Mutations in a minibinder against a WYL domain-containing protein

The target is a WYL domain-containing protein from Spirosoma radiotolerans.

Target sequence: MDILQKDIVLRTIDAAIGKQQVVQIKLKNTWRTVEPYLVGLHRVTRSPVLYGYCRDVVPDYKTPSRWEIFYLDEVDFAELTSYSFQPHIDYTGRMESIQPVHRRIKPLLDELATGCWPVRTLHSSPRKIRLSR

Starting binder sequence: SSEEDAAIIAEITRALRELQDDPDFKRFADDWVARIMRENPNAGGFSPFTMEDDAEFRRELRAWIAEQRRRGLIQ

The predicted pose of the binder on its target:
């Protein structure tokens, strides 16, 4: 039962990322309203995580950003909404702490976001490439 | 289709929310999981089941619910 519940949460979020739709997730007995951007494994804990933008957060001193990493093992339910969204300009398509990436929203600056190439395959001197354009 | 997949997922989500505390449902779901995990020993990726597995669960869930109603065990 727990494995099935986790599968359905992952499926719901995967579908929401593919459709660019807002989700509601139940986490720690609280419902959150989130724009889902990227799912994968946390590089350190190896736990499934969601990188999302919280529509229901009022930023404060300890939580100054609406961007948050959610541990999906702590999510009891996820539900698609009918609300679509467009990616925020500050979303890069990359999270260093999340590797490998399973699915992500394509960022608006797609060329820069796809620059997650291994260092050996891409020149690390972007000034030469950017200036020649 | 992504719309069909979303419908399957939503139906299963609703059933989990409504039936998660029913011990007969828990046994039904656990038995299904155990069978699929035996049949698919490579279930170790990011998502443990395929969308085809989820579609099969929805069909078996509908049959299970119909039987519970026929026996007067749920509404």
């Amino acid at each position: 039962m727990d494995i099935l519940q986790k599968d359905i949460v992952l499926r719901t979020i995967d579908a929401a990322i593919g459709k660019q739709q807002v989700v509601q997730i139940k986490l720690k007995n609280t419902w959150r309203t989130v724009e889902p951007y990227l799912v994968g494994l946390h590089r350190v804990t190896r736990s499934p995580v969601l990188y999302g933008y919280c529509r229901d957060v009022v930023p404060d001193y300890k939580t100054p950003s609406r961007w948050e990493i959610f541990y999906l093992d702590e999510v009891d339910f996820a539900e698609l909404t009918s609300y679509s969204f467009q990616p925020h300009i500050d979303y890069t398509g990359r999270m260093e702490s999340i590797q490998p990436v399973h699915r992500r929203i394509k960022p608006l600056l797609d060329e820069l976001a796809t620059g997650c190439w291994p260092v050996r395959t891409l020149h690390s001197s972007p000034r030469k490439i950017r200036l020649s354009r | 289709s992504s719309e069909e997949d979303a419908a399957i997922i939503a139906e299963i989500t609703r059933a989990l929310r409504e039936l998660q505390d029913d011990p007969d449902f828990k046994r039904f779901a656990d038995d299904w999981v155990a069978r699929i995990m035996r049949e698919n020993p490579n279930a170790g990726g990011f998502s443990p089941f395929t969308m085809e597995d989820d579609a099969e669960f929805r069909r078996e869930l509908r049959a299970w619910i119909a039987e519970q109603r026929r026996r007067g065990l749920i509404q």

All structures and binding changes described here come from computation, and none is measured in the laboratory.

1. Taken on its own, I9→L, in the binder's first helix, is predicted to favor binding. The isoleucine rests against R11 and T12 on a helix of the target, while the leucine keeps R11 and exchanges T12 for I8. Binder W32 also comes into contact with target L4. Leucine branches one carbon farther from the backbone than isoleucine, which may help it reach the nonpolar surface of target I8. This design becomes the parent, the sequence on which later rounds build.

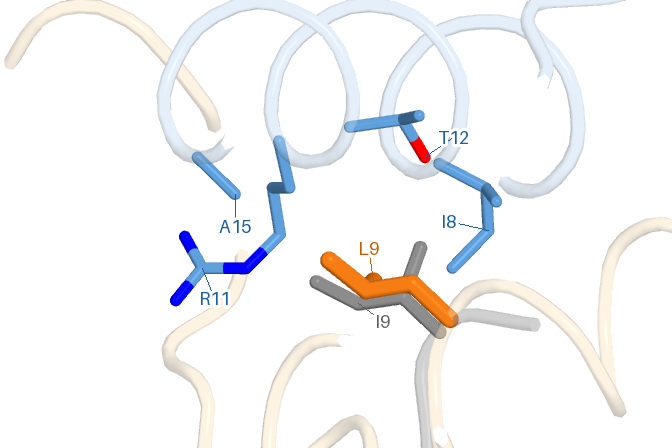
I9→L with target I8, R11, T12 and A15, showing the old side chain in gray, the new one in orange and target residues in blue. Only one of the repeated predictions is pictured each time, with dashes for its possible hydrogen bonds; the text goes by what most predictions agree on, which may be fewer bonds.

2. Were the binder to take on F49→H, in the loop before its third helix, the predicted result would be a large loss of binding. The phenylalanine lies against target I3, L4 and D7, and its backbone hydrogen-bonds to D7 and R11. Histidine still touches and hydrogen-bonds to D7 and keeps the backbone bond to R11, but it leaves I3 and L4. The smaller, more polar ring is probably a poor cover for those hydrophobic side chains. The parent keeps F49.

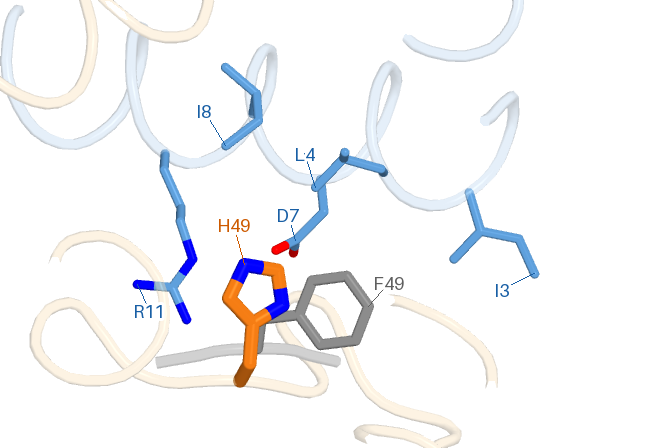
F49→H with target I3, L4, D7, I8 and R11.

3. For L9→E, the direction of predicted binding is sharply downward. The leucine's contacts with target I8 and R11 shrink to a glancing touch on R11, and the glutamate forms no salt bridge with that arginine. Binder P48 gains target I3, but binder R17 loses target W31, binder D30 no longer rests on target M1, and binder S47 loses its hydrogen bond to target D7. The site appears to reward nonpolar packing more than a complementary charge. L9 stays.

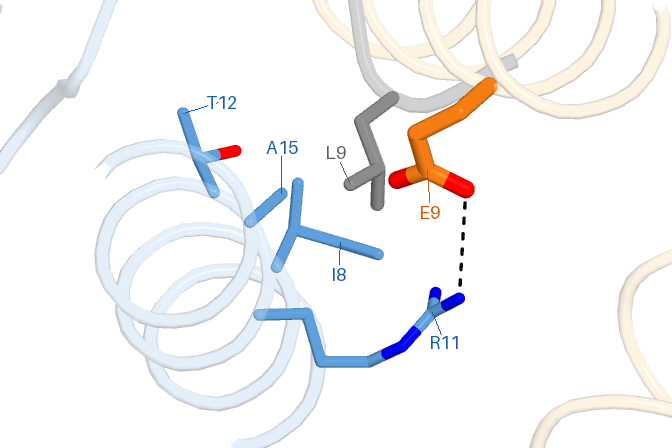
L9→E with target I8, R11, T12 and A15.

4. The mutant D30→S, in the binder's second helix, is classed as strongly affinity-reducing in the prediction. The aspartate lies against target M1 and hydrogen-bonds to its backbone, whereas the shorter serine only grazes that residue. Binder A29 also loses M1, and binder L9 loses target I8. The carboxylate probably helps hold the start of the target chain against this helix, a job for which a small hydroxyl may lack the reach or the charge. The mutation is dropped.

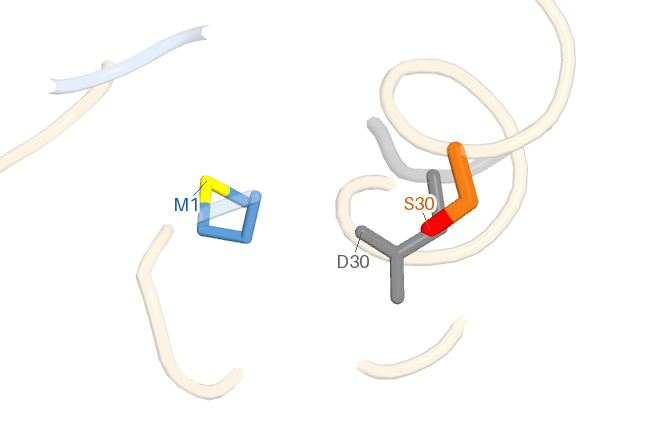
D30→S with target M1.

5. Carrying F25→T, also in the second helix, the modelled complex appears much less stable than that of the parent. Both residues touch target M1, so the local contact does not explain the result. Farther away, binder F49 loses target L4 and its backbone bond to R11, while binder A6 and F57 pick up target K19 and R11, respectively. Replacing a large ring with a small, β-branched side chain may disturb the packing that positions the binder's helices and loop. F25 is retained.

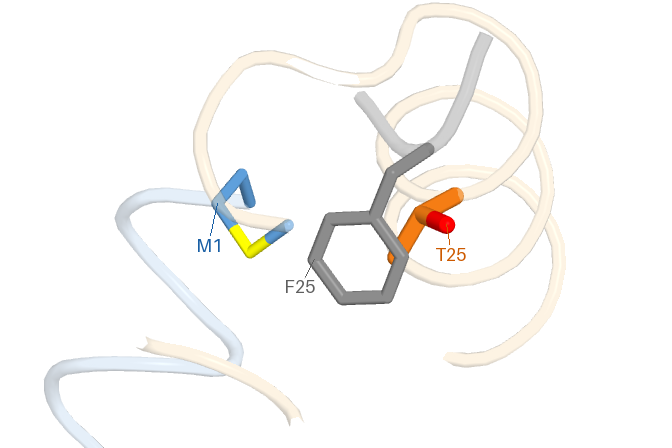
F25→T with target M1.

6. By itself, I12→R in the first helix is predicted to disfavor binding strongly. The isoleucine sits against target I8. Arginine keeps that contact, reaches target L4 and forms a salt bridge with D7, but it also brings its positive charge close to target R11. Binder R17 loses target W31 as well. Repulsion from R11 and the cost of burying a charge among hydrophobic residues plausibly outweigh the new ion pair. The parent is unchanged.

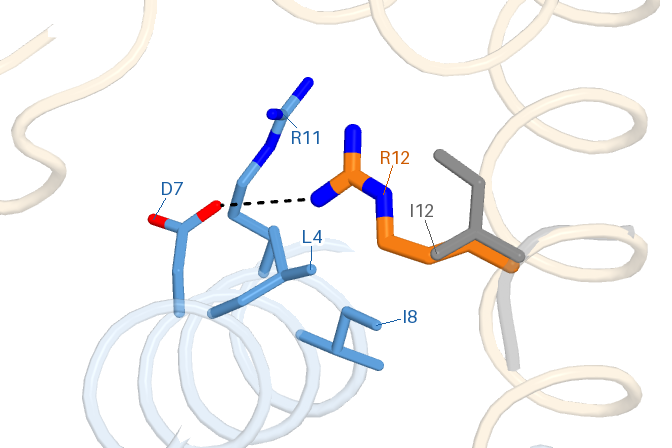
I12→R with target L4, D7, I8 and R11, with the old binder laid onto the new pose.

7. With S47→D in the binder's loop, the expected result is a large loss of binding. The serine hydrogen-bonds to both D7 and R11 of the target. Aspartate makes neither bond and only brushes target L41, and the binder settles in a shifted pose. Binder A29 now meets target L4 and binder W32 meets I3 and D7, while binder D30 lets go of target M1 and binder F46 of target L10. A hydroxyl can both donate and accept hydrogen bonds, which suits a place between an acid and a base, whereas a carboxylate would probably be repelled by D7. S47 stays.

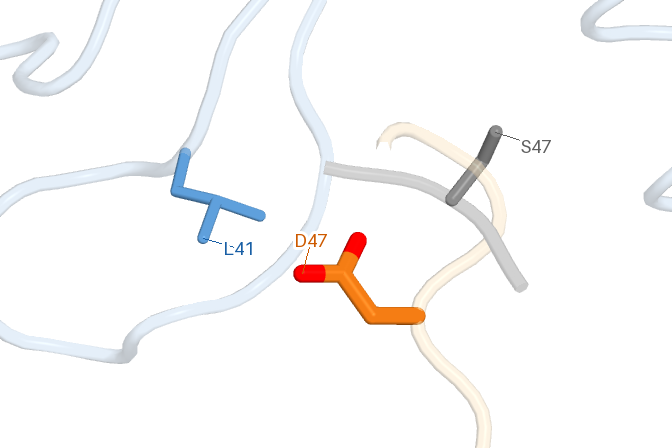
S47→D with target L41, with the old binder laid onto the new pose.

8. A29→G, in the second helix, sends predicted binding steeply downward. The alanine's methyl group touches target M1 in the parent. The glycine variant cannot be placed on the target with any confidence, so its contacts cannot be compared. Glycine removes the methyl and makes a helix more flexible, and either change could be responsible. The parent keeps A29.

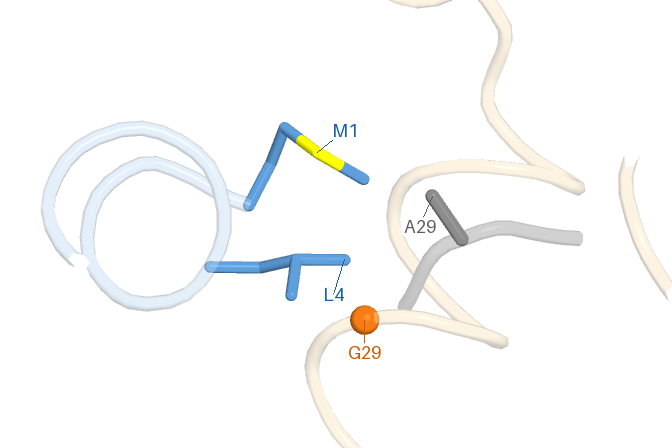
A29→G with target M1 and L4.

9. The prediction classes L16→M, in the first helix, as strongly affinity-reducing. Leucine rests on target I8, and methionine extends that contact to L4 and Q5. Binder A29 also gains target L4, but binder D30 no longer lies against target M1, and binder P48 loses target D7. The wider reach of methionine gives no obvious reason for the decline. One possibility is that its longer, more flexible chain unsettles neighboring contacts that the compact leucine permits. The mutation is not kept.

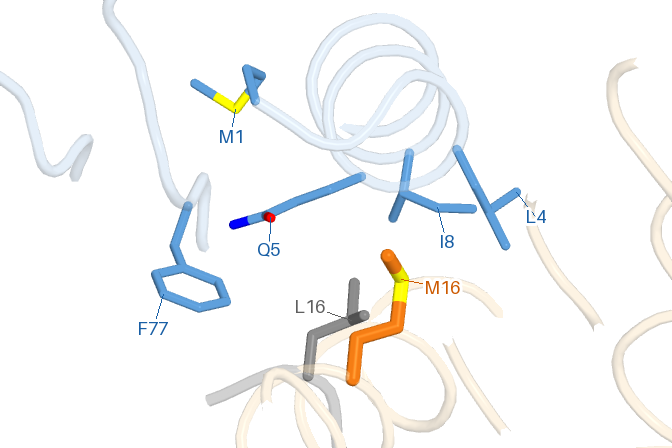
L16→M with target M1, L4, Q5, I8 and F77.

10. With D54→P in the binder's third helix, the complex is predicted to be far less stable than with the parent. The aspartate forms a salt bridge with target R11, although it also sits near the like charge of target D7. Proline has neither interaction and makes only marginal contact with R11. Binder L9, D30 and P48 lose their packing against target I8, M1 and D7, respectively. Proline lacks the backbone NH that a helix uses for hydrogen bonding, so local distortion is a likely cause of these scattered losses. Proline is not carried forward.

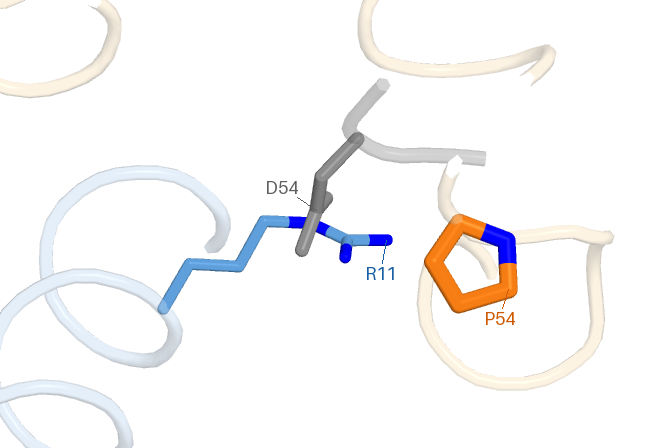
D54→P with target R11, with the old binder laid onto the new pose.

11. Taken alone, F49→Y appears in the prediction to disfavor binding heavily. Tyrosine adds only a hydroxyl, yet it holds no consistent contact with the target, giving up the packing on I3, L4 and D7 and the backbone bonds to D7 and R11. Binder F57 gains target I8, while binder L9 loses it and binder D30 loses its packing on target M1. Together with histidine in round 2, this suggests that the site needs a fully nonpolar ring, and that aromatic character alone is not enough. F49 remains.

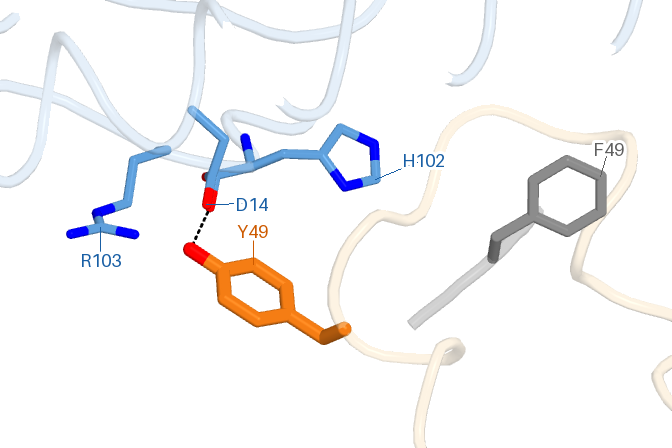
F49→Y with target D14, H102 and R103, with the old binder laid onto the new pose.

12. Were the binder to adopt D54→L, the predicted result would be an improvement in binding. Leucine gives up the salt bridge with target R11, removes the negative charge beside target D7 and packs against target I8. Binder W32 and V33 lose their contacts with target L4 and I3, respectively. The salt bridge thus seems dispensable, and relief of repulsion together with new hydrophobic contact probably accounts for the gain. Proline also removed the charge in round 10, but leucine does so while suiting a helix and reaching I8. This design, with L9 and L54, becomes the parent.

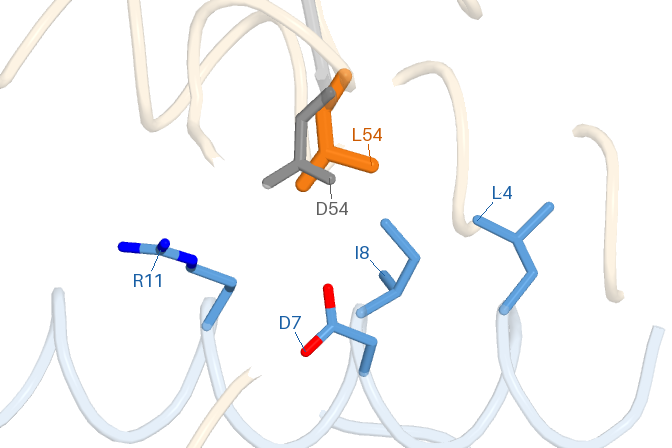
D54→L with target L4, D7, I8 and R11.

13. For L9→N, predicted binding moves downward. Where leucine packs against target I8 and R11, asparagine only skims I8, R11 and T12. Binder L54 gains target R11, but binder L16 loses target I8 and binder D30 no longer rests on target M1. Asparagine is close to leucine in size and carries no charge, so this result and that of glutamate in round 3 point to polarity as the likely problem. L9 is retained.

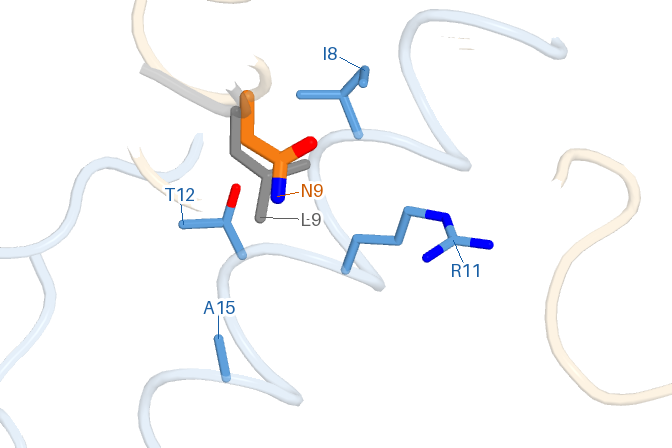
L9→N with target I8, R11, T12 and A15.

14. The mutant S2→T, at the start of the first helix, is predicted to be essentially affinity-neutral. Serine and threonine both make only fleeting contact with target K19, and no other contact changes. The position lies at the edge of the interface, where an added methyl group apparently has little to meet. The parent keeps S2.

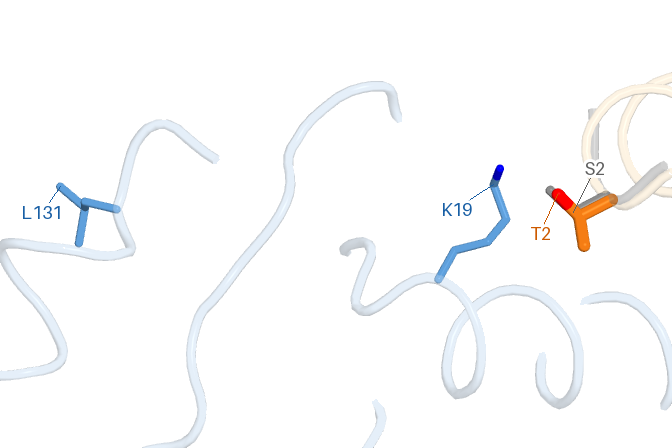
S2→T with target K19 and L131.

15. Carrying D22→N, in the loop between the binder's first and second helices, the modelled complex appears about as stable as that of the parent. Neither residue makes lasting contact with the target. Binder V33 regains target I3, without evident benefit. A charge this far from the target's surface seems to matter little, and D22 is left in place.

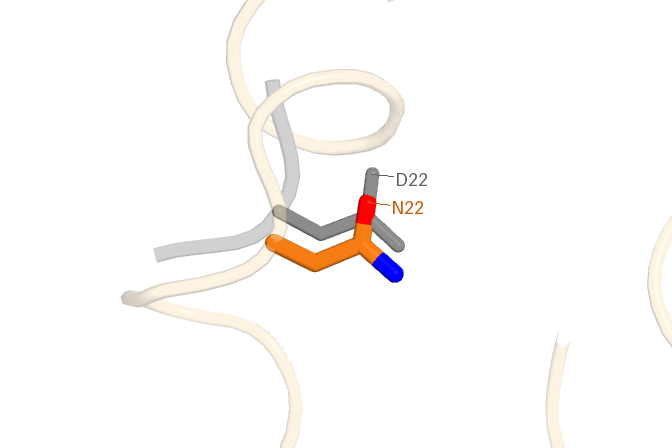
D22→N, with no target residue near enough to be drawn.

16. On its own, T50→Y, in the loop just before the third helix, is predicted to be roughly binding-neutral. Threonine touches target R11 only lightly, and the much larger tyrosine does no more. Although an aromatic ring can stack against arginine, no such close contact develops here. The side chain probably has open space around it, unlike that of its neighbor F49. The parent keeps T50.

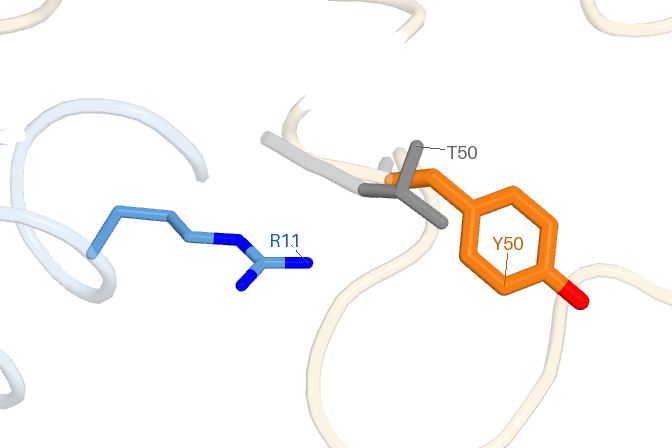
T50→Y with target R11.

17. Were the binder to take on L54→F, little or no change in binding would be expected. Phenylalanine keeps the leucine's contact with target I8 and spreads onto L4, D7 and R11. Binder W32 regains target L4, but binder F49 loses it, and binder L9 loses target I8. The larger ring may simply take over surface that other binder residues already cover. The position appears to accept either hydrophobic side chain, and L54 stays.

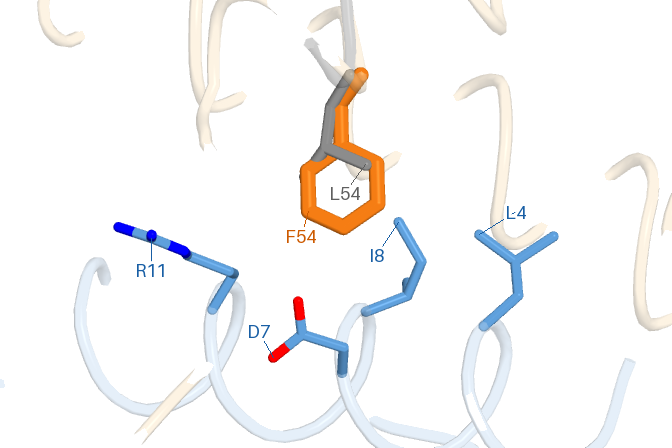
L54→F with target L4, D7, I8 and R11.

18. For F46→Q, in the same binder loop as S47, predicted binding shows no clear direction. The phenylalanine lies across target L10, V39, G40, L41, P48 and H102, a patch formed mostly by strands, and glutamine keeps only P48. Binder L16 also loses target I8, and binder D30 loses its packing on target M1. The contacts do not explain why so much can be shed at so little cost, though the result suggests that this patch contributes less than its size implies. F46 is kept.

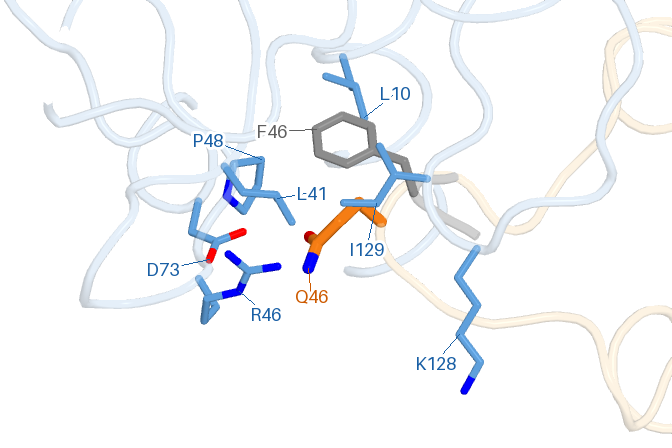
F46→Q with target L10, L41, R46, P48, D73, K128 and I129, with the old binder laid onto the new pose.

The best design overall is the one from round 12, which carries I9→L and D54→L. It is predicted to bind far better than the starting design, and its interface is modelled with confidence.

Final binder sequence: SSEEDAAILAEITRALRELQDDPDFKRFADDWVARIMRENPNAGGFSPFTMEDLAEFRRELRAWIAEQRRRGLIQ

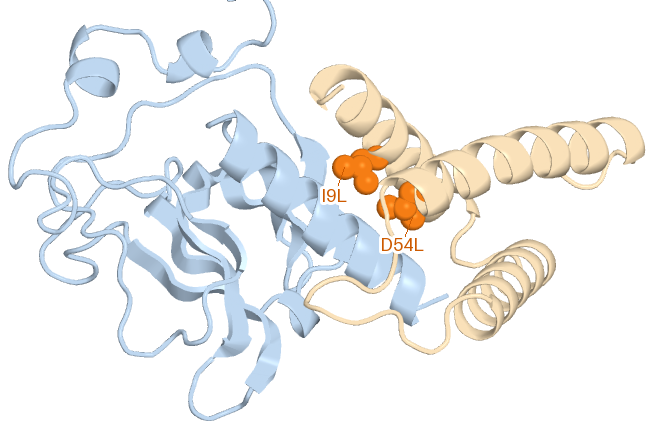
The whole final complex, with the target in pale blue, the binder in pale orange and the side chains that differ from the start as orange spheres.

The predictions favor a binder that covers the start of the target chain and its first helix with well-fitted nonpolar side chains. Target I8 is the focus, met by binder L9, I12, L16 and L54, and both retained mutations add a contact with it. Leucine is the preferred residue among those tried at binder positions 9 and 16, isoleucine is preferred to arginine at 12, and leucine or phenylalanine serves at 54. Target I3 and L4 call for the unmodified phenyl ring of binder F49, with binder F57 also resting on L4. Target M1 is held by binder F25, A29 and D30, and a smaller side chain is strongly disfavored at each.

The polar contacts that the predictions favor are precisely placed hydrogen bonds: binder S47 to target D7 and R11, the backbone of binder F49 to target R11, and binder D30 to the backbone of target M1. Binder R17 also forms a salt bridge with target E79 and lies against W31 and F77, although no round tests it. Binder positions 2, 22 and 50 tolerate the substitutions tried, as does 46 despite its broad contact.

The predictions argue against new charges near target D7 and R11, probably because these opposite charges lie so close that a partner for one tends to repel the other. They also disfavor polar side chains at binder positions 9 and 49, glycine at 29 and proline at 54. A side chain that touches more of the target brings no predicted gain for that reason alone, as methionine at 16 and phenylalanine at 54 show.